# Mutating a helical minibinder against a plant cystatin

The surface this binder covers combines strands, loops and helical segments, with exposed hydrophobic side chains lying among arginines. It belongs to a cystatin domain-containing protein from flowering plants (Magnoliopsida), and a 67-residue minibinder lays two helices across it.

Target sequence: MAFSASFSRSFSLLVIFSFLSLRFSSALRPGGRSAIPNVKSNTEVQDLGKFCVEKYNQVHDSRLVFSEVVQGERQVVSGMKYYLLIEAKDGDVLKKFDAVVVVQAWRHSKQMLSFSPSTD

Starting binder: DRAKIRDLENILRIVKRNIRLIREEIRRLEREGGSEAIIRALKRALRDYLEFREYLKRKIRRLKAAL

Here is the predicted structure of the unmutated complex.
Amino acid sequence: MAFSASFSRSFSLLVIFSFLSLRFSSALRPGGRSAIPNVKSNTEVQDLGKFCVEKYNQVHDSRLVFSEVVQGERQVVSGMKYYLLIEAKDGDVLKKFDAVVVVQAWRHSKQMLSFSPSTD
Amino acid sequence: DRAKIRDLENILRIVKRNIRLIREEIRRLEREGGSEAIIRALKRALRDYLEFREYLKRKIRRLKAAL
Repeated sequence: MAFSASFSRSFSLLVIFSFLSLRFSSALRPGGRSAIPNVKSNTEVQDLGKFCVEKYNQVHDSRLVFSEVVQGERQVVSGMKYYLLIEAKDGDVLKKFDAVVVVQAWRHSKQMLSFSPSTD
Repeated sequence: DRAKIRDLENILRIVKRNIRLIREEIRRLEREGGSEAIIRALKRALRDYLEFREYLKRKIRRLKAAL
């Protein structure tokens, strides 16, 4: 669903992800991902989760209310790629969503690659 | 602050390793006559990695100087 539709227009980001996943498999995890410690108290990660919900709402004319990023992983790319488990309210119902976002801090750039309901 | 510096230094090590590997892959593709489009994309990614490296170096220096 959103995974394919949200893929980056930046060809270099796609090449970075594909190439680095295949070649640089990290000692941390298969595919080079590592857990983010203390996610709930990490204000940068919480702000990033909020950004993802707000971006989704803007694009889909939705009214999800951000609650919390409950888990996350990150992966070094030409920046940082985050895999976030986000809780947000849909009306009165608290739901979980999986978001993937790439941050290039030196450019003040955040690019959400996907946002979709989680099966957890 | 010291935990943040260690985290950034770990990230910097990974970035430096990735720069080396991307350069090696570009050289391999140029030798073998690989796709020009793929080579250009890798060179753009390499530029981004080099900028990220310099950003990390600056941030680490600033944090260490604040100790």

Every structure and effect described here is a model's prediction, untested by experiment. Each design mutates the current lead, initially the starting binder, and its mutations are carried forward only if it improves on that lead.

## D48N

D48, in the binder's second helix, forms a salt bridge with target R107. With D48N, the binder is predicted to underperform the current lead. It shifts, bringing binder L42 against target L20, while N48 only grazes target S78, Q104, W106 and R107. Losing the charge opposite the arginine may contribute.

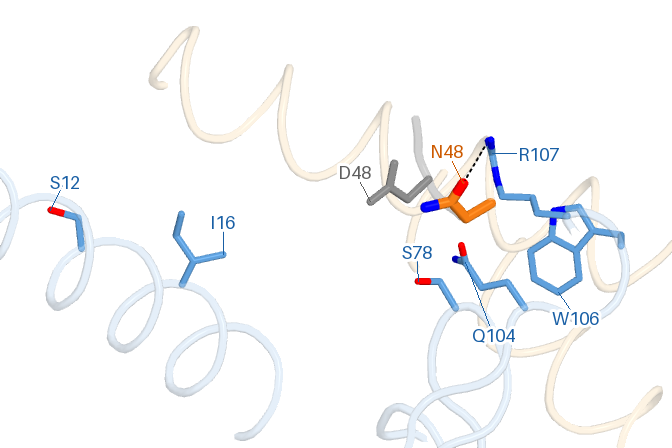
D48N near target S78, Q104, W106 and R107, with the old side chain gray, the new one orange and target residues blue. The close-ups each come from a single predicted structure, whose polar contacts are dashed; the description keeps to bonds found in a majority of the models.

## R44Q, A45M and Y55Q

In the second helix, R44 brushes target S12, A45 brushes target I16 and S78, and Y55 rests against target A105 and W106. As modeled, these mutations appear to impair binding. The binder moves: M45 meets target L20 and F24, Q44 grazes target R107, and Q55 hardly reaches target A105. Binder D48 gains contact with target W106, but binder E51 loses its salt bridge to target R107. Removing the ring at 55 is one possible cause among several.

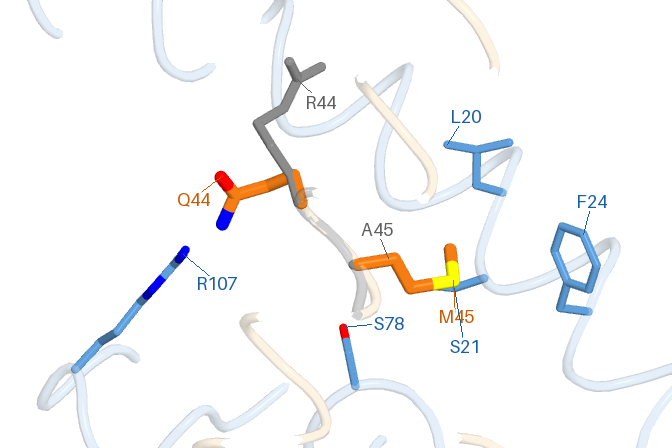
A45M and R44Q near target L20, F24, S78 and R107, with the old binder overlaid on the new pose.

## A41E, F52M and R61E

In the same helix, A41 and R61 have no steady partners, while F52 lies against target G79 and W106. The binder bearing these mutations is expected to stick far less well than the current lead. The model cannot place it reliably. Glycine leaves room for a flat ring, which flexible methionine may fill poorly, though the added negative charges could also matter.

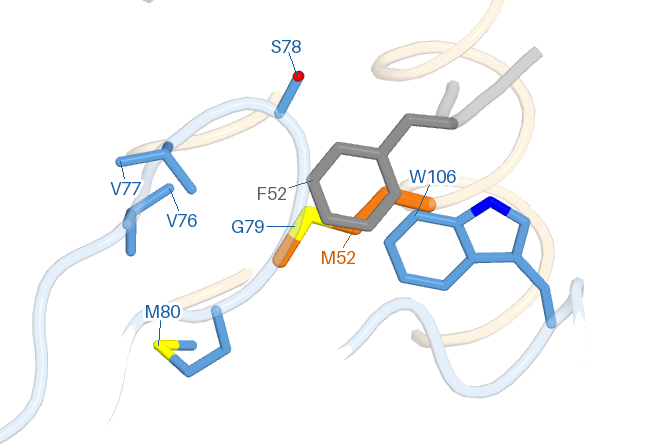
F52M near target G79, M80 and W106.

## I22F

I22, in the first helix, touches target L20. Were the binder to take on I22F, predicted binding would stay about the same. F22 reaches target F24 as well as L20, so extra hydrophobic contact here brings no evident benefit.

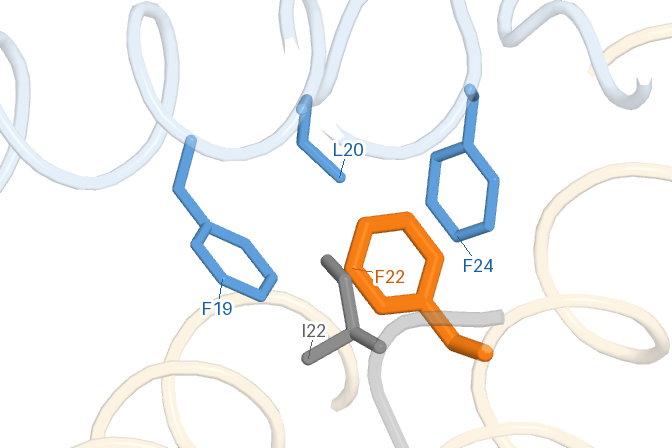
I22F beside target F19, L20 and F24.

## I11F, E25L and D48N

In the first helix, I11 sits against target V76 and M80, and E25 pairs with target R23; in the second, D48 pairs with target R107. This variant is modeled as a weaker binder than the current lead. In a shifted position, F11 adds contact with target R74, L25 meets target L20 and F24, and N48 hydrogen-bonds to target R107. D48N is unfavorable alone and could explain the decline.

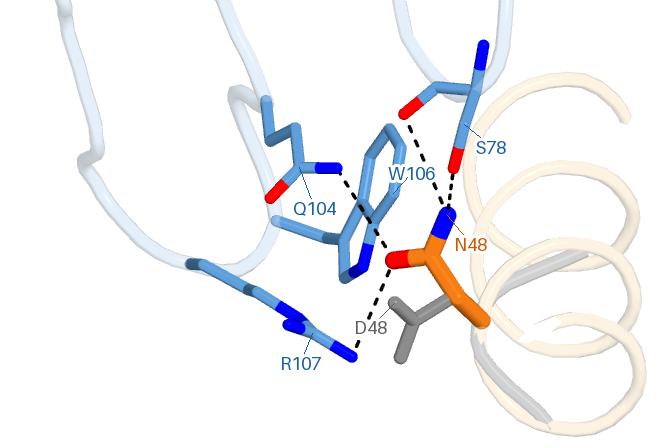
D48N near target Q104, W106 and R107, with the old binder overlaid on the new pose.

## E51F

E51, in the second helix, lies against target W106, hydrogen-bonds to it and forms a salt bridge with target R107. The predicted affinity of E51F comes out roughly even with the current lead. The binder resettles with both F51 and D48 against the tryptophan, and neither position bridges to the arginine. Better coverage of the tryptophan may offset the lost charge pairs.

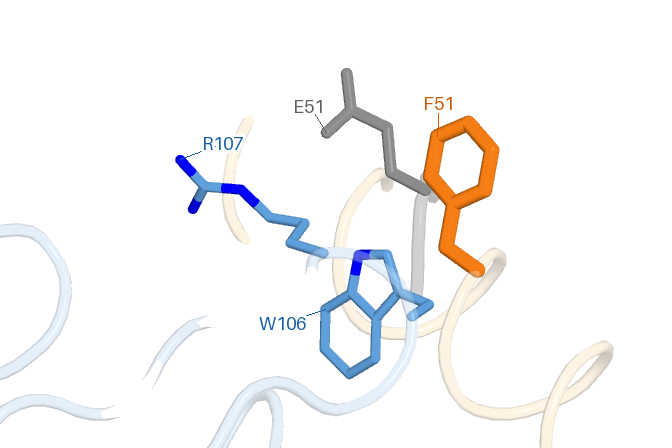
E51F beside target W106 and R107.

## E51I, F52K and Y55L

Binder E51, F52 and Y55 all contact target W106. With these mutations, the binder is predicted to fall far short of the current lead. No dependable arrangement emerges. Removing both rings and putting a charge at 52 probably spoils the fit around the tryptophan, although no mutation is isolated.

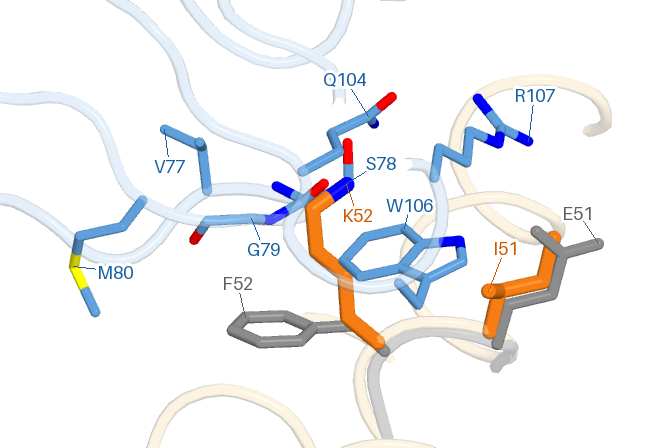
F52K and E51I near target G79, W106 and R107, with the variant overlaid on the earlier design's pose.

## Y55F

Binder Y55 covers target A105 and W106. In the model, Y55F appears to leave binding essentially unaffected. F55 keeps both partners, suggesting that the ring makes the contact and the hydroxyl is dispensable.

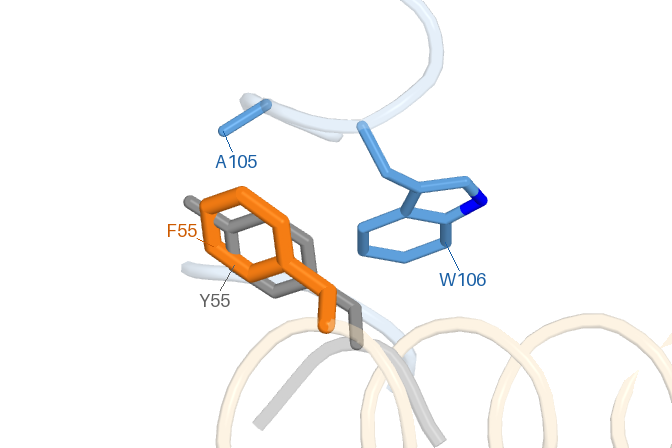
Y55F beside target A105 and W106.

## K4T

K4, early in the first helix, only skims target E44. The binder bearing K4T is expected to stick about as well as the current lead. It moves, and T4 has no lasting partner. The lysine's marginal contact seems to contribute little, despite the opposite charges.

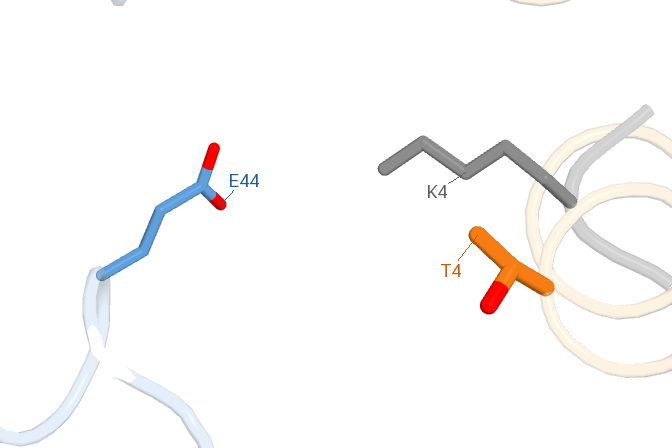
K4T near target E44.

## N18I, L21V and A41W

In the first helix, N18 grazes target V76 and L21 grazes target F24; A41, in the second, has no steady partner. Were the binder to adopt these mutations, the predicted result would be weaker binding. I18 meets target P30, V21 meets target F24, and W41 reaches target V15 and I16. However, binder Y49 loses its hydrogen bond to the backbone of target V77, which may outweigh the added hydrophobic contact.

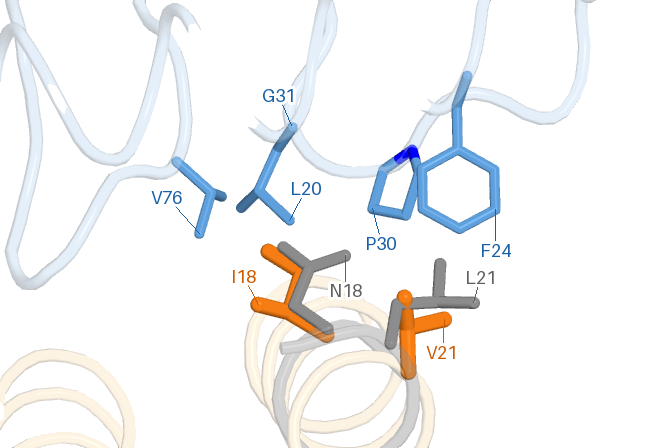
N18I and L21V near target F24, P30 and V76.

## E25D

Binder E25 forms a salt bridge with target R23. Variant E25D behaves in the model much like the current lead. The binder repositions and the shorter acid pairs with target R29, apparently trading one arginine for another at little cost.

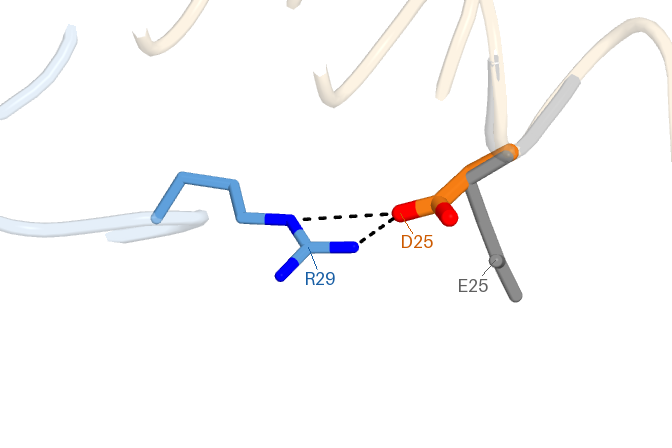
E25D near target R29, with the old binder overlaid on the new pose.

## A45D

Binder A45 makes only glancing contact with target I16 and S78. The predicted affinity of A45D comes out ahead of the current lead. The binder shifts, and D45 hydrogen-bonds to target S78. A short carboxylate suits a serine hydroxyl and probably helps secure the second helix against this loop. A45D is carried forward in the new lead.

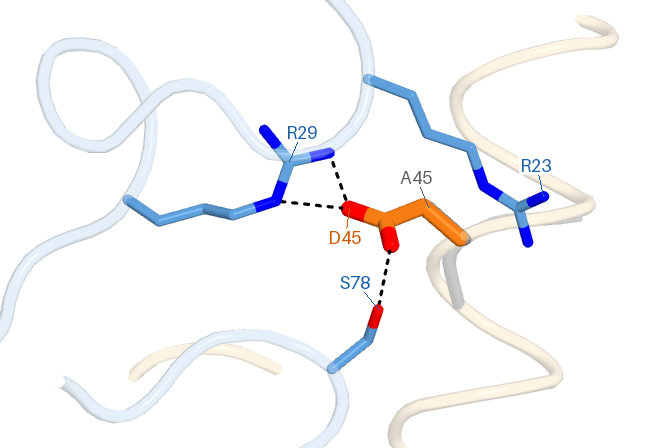
A45D near target R23, R29 and S78, with the old binder overlaid on the new pose.

## D45N, E51F and F52S

Binder D45 hydrogen-bonds to target S78, E51 engages target W106, and F52 covers target G79 and W106. With these mutations, the binder is predicted to perform far below the current lead. Its placement becomes uncertain. E51F is tolerated alone in the starting binder, so suspicion falls on the lost ring at 52, the lost charge at 45, or both.

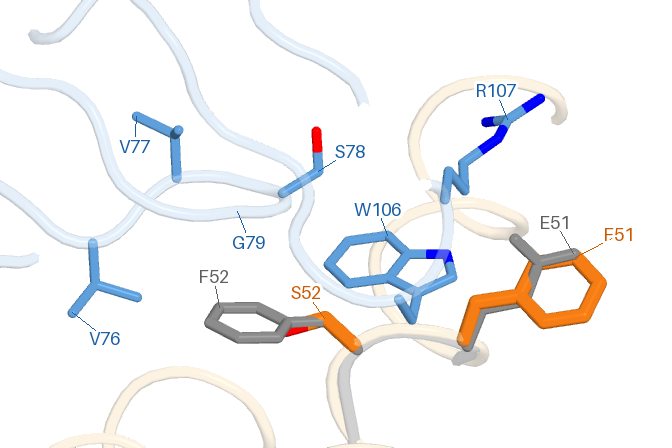
F52S and E51F near target G79, W106 and R107, with the variant overlaid on the earlier design's pose.

## D7Q, N18Q and Y55K

D7, in the first helix, pairs with target R74; N18 skims target R29, P30 and V76; and Y55 covers target A105 and W106. As modeled, these mutations appear to impair binding severely. No trustworthy complex results. Removing a salt bridge from one helix and an aromatic contact from the other could loosen both.

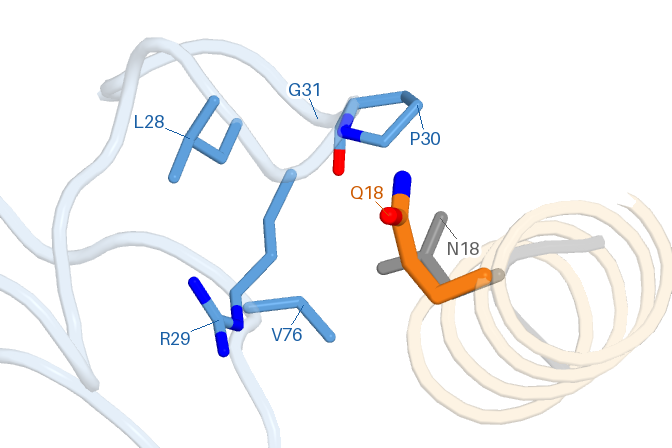
N18Q near target R29, P30 and V76, with the variant overlaid on the earlier design's pose.

## D48E, Y49F and E51T

In the current lead, D48 hydrogen-bonds to target Q104 and pairs with target R107. Y49 rests on target V77 and S78, bonding to the V77 backbone, and E51 bonds to target W106. The binder bearing these mutations is expected to stick far less well. E48 keeps its interactions, while F49 and T51 stay in contact but lose their hydrogen bonds. Since E51F earlier gives up its bond without evident harm, the missing tyrosine hydroxyl is the stronger suspect, though it is not isolated.

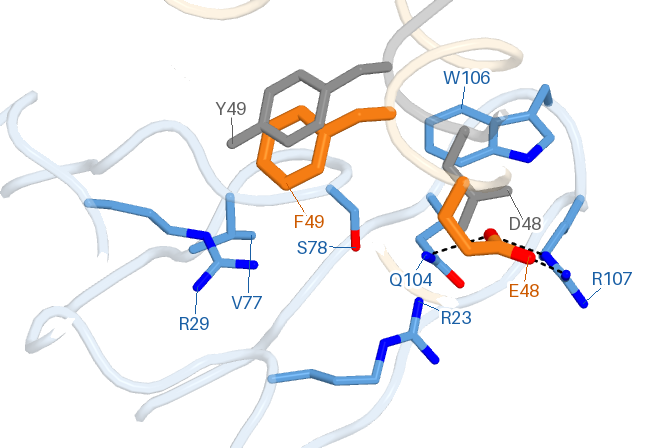
D48E and Y49F near target V77, S78, Q104 and R107.

## I14T, E24R and I38L

In the first helix, I14 touches target V76; E24 in that helix and I38 in the second have no steady partners. Were the binder to take on these mutations, the predicted result would be improved binding. T14 still touches target V76, and R24 and L38 remain without steady partners. The contacts do not explain the gain. All three mutations are carried forward in the new lead.

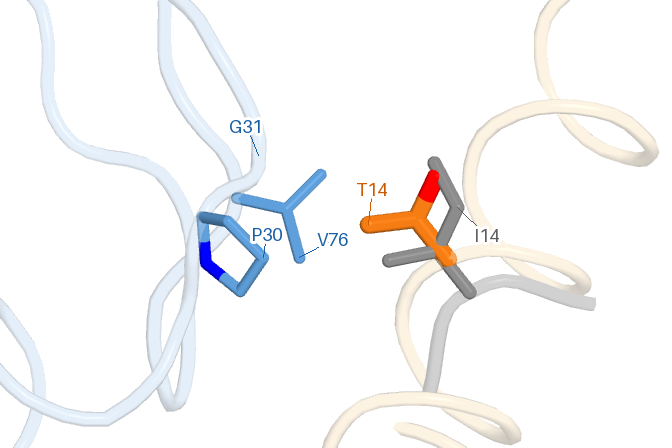
I14T near target P30, G31 and V76.

## R44Q

Binder R44 has no lasting target contact in the current lead. Variant R44Q is modeled as a roughly equivalent binder. Q44 also finds no steady partner, which probably explains why its charge matters little.

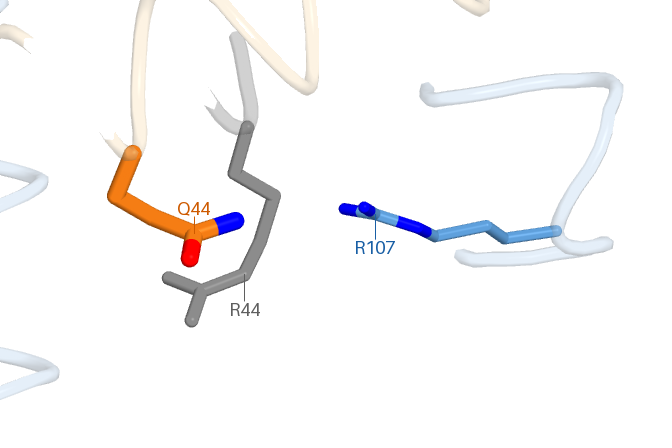
R44Q near target R107.

## D45W

Binder D45 hydrogen-bonds to target S78. The predicted affinity of D45W comes out far behind the current lead. The binder moves, and W45 lies against target F17, L20 and F24 without the serine bond. Like methionine earlier, the bulky side chain reaches hydrophobic partners that apparently make a poor substitute for the loop.

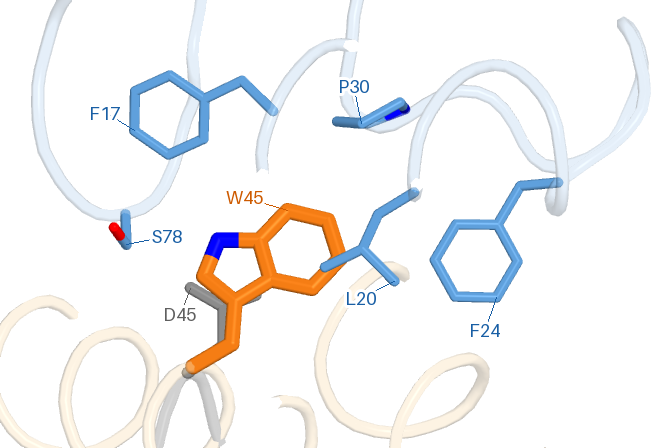
D45W near target F17, L20, F24 and S78, with the old binder overlaid on the new pose.

## Y49M

Binder Y49 lies against target R29, V77 and S78 and hydrogen-bonds to the V77 backbone. With Y49M, the binder is predicted to underperform the current lead. M49 retains only target S78, and the shifted binder gains a salt bridge from its K59 to target E44. That apparently cannot replace the tyrosine's ring and hydroxyl together.

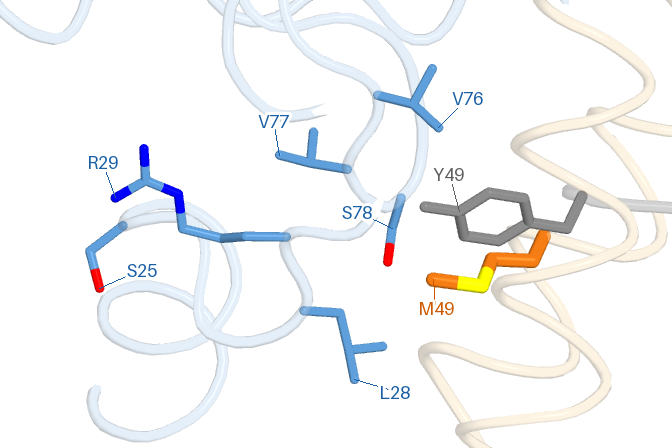
Y49M near target R29, V77 and S78.

## The final design

The best design carries I14T, E24R, I38L and A45D. It is predicted to bind far better than the starting binder, and its interface is modeled with confidence.

Final binder: DRAKIRDLENILRTVKRNIRLIRREIRRLEREGGSEALIRALKRDLRDYLEFREYLKRKIRRLKAAL

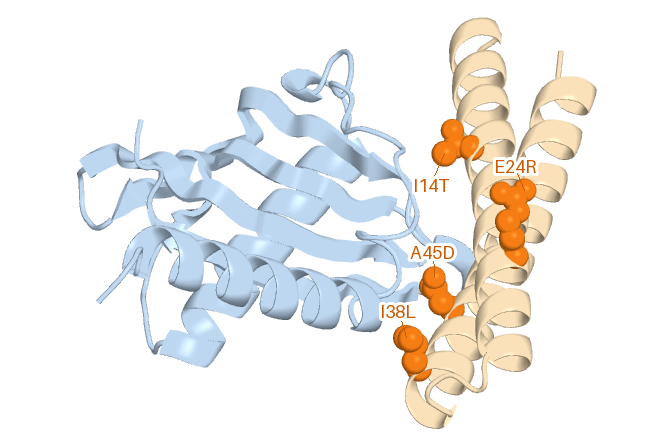
The final complex, with the target pale blue, the binder pale orange and side chains that differ from the start as orange spheres.

## What this target wants

The predictions favor a second helix fitted to the target's V77–G79 loop and Q104–R107 segment. They favor aspartate at binder position 45 for target S78, an acid at 48 for target Q104 and R107, and tyrosine at 49 for the target V77 backbone. Rings at 52 and 55 appear to suit target W106, although every design removing either also carries other mutations. In the starting binder, phenylalanine is tolerated at 51 or 55.

On the first helix, the favored design pairs D7 with target R74 and sets I11 and T14 against target V76, with I11 also reaching target M80. The individual importance of these contacts is unresolved, while binder positions 4, 22 and 44 tolerate the single mutations tried.

The predictions disfavor bulk at 45, asparagine at 48, loss of the tyrosine at 49 and combinations that strip the rings around target W106. Extra hydrophobic contact with target L20 and F24 brings no predicted gain in these designs and is a poor trade for the hydrogen bonds to the V77–G79 loop.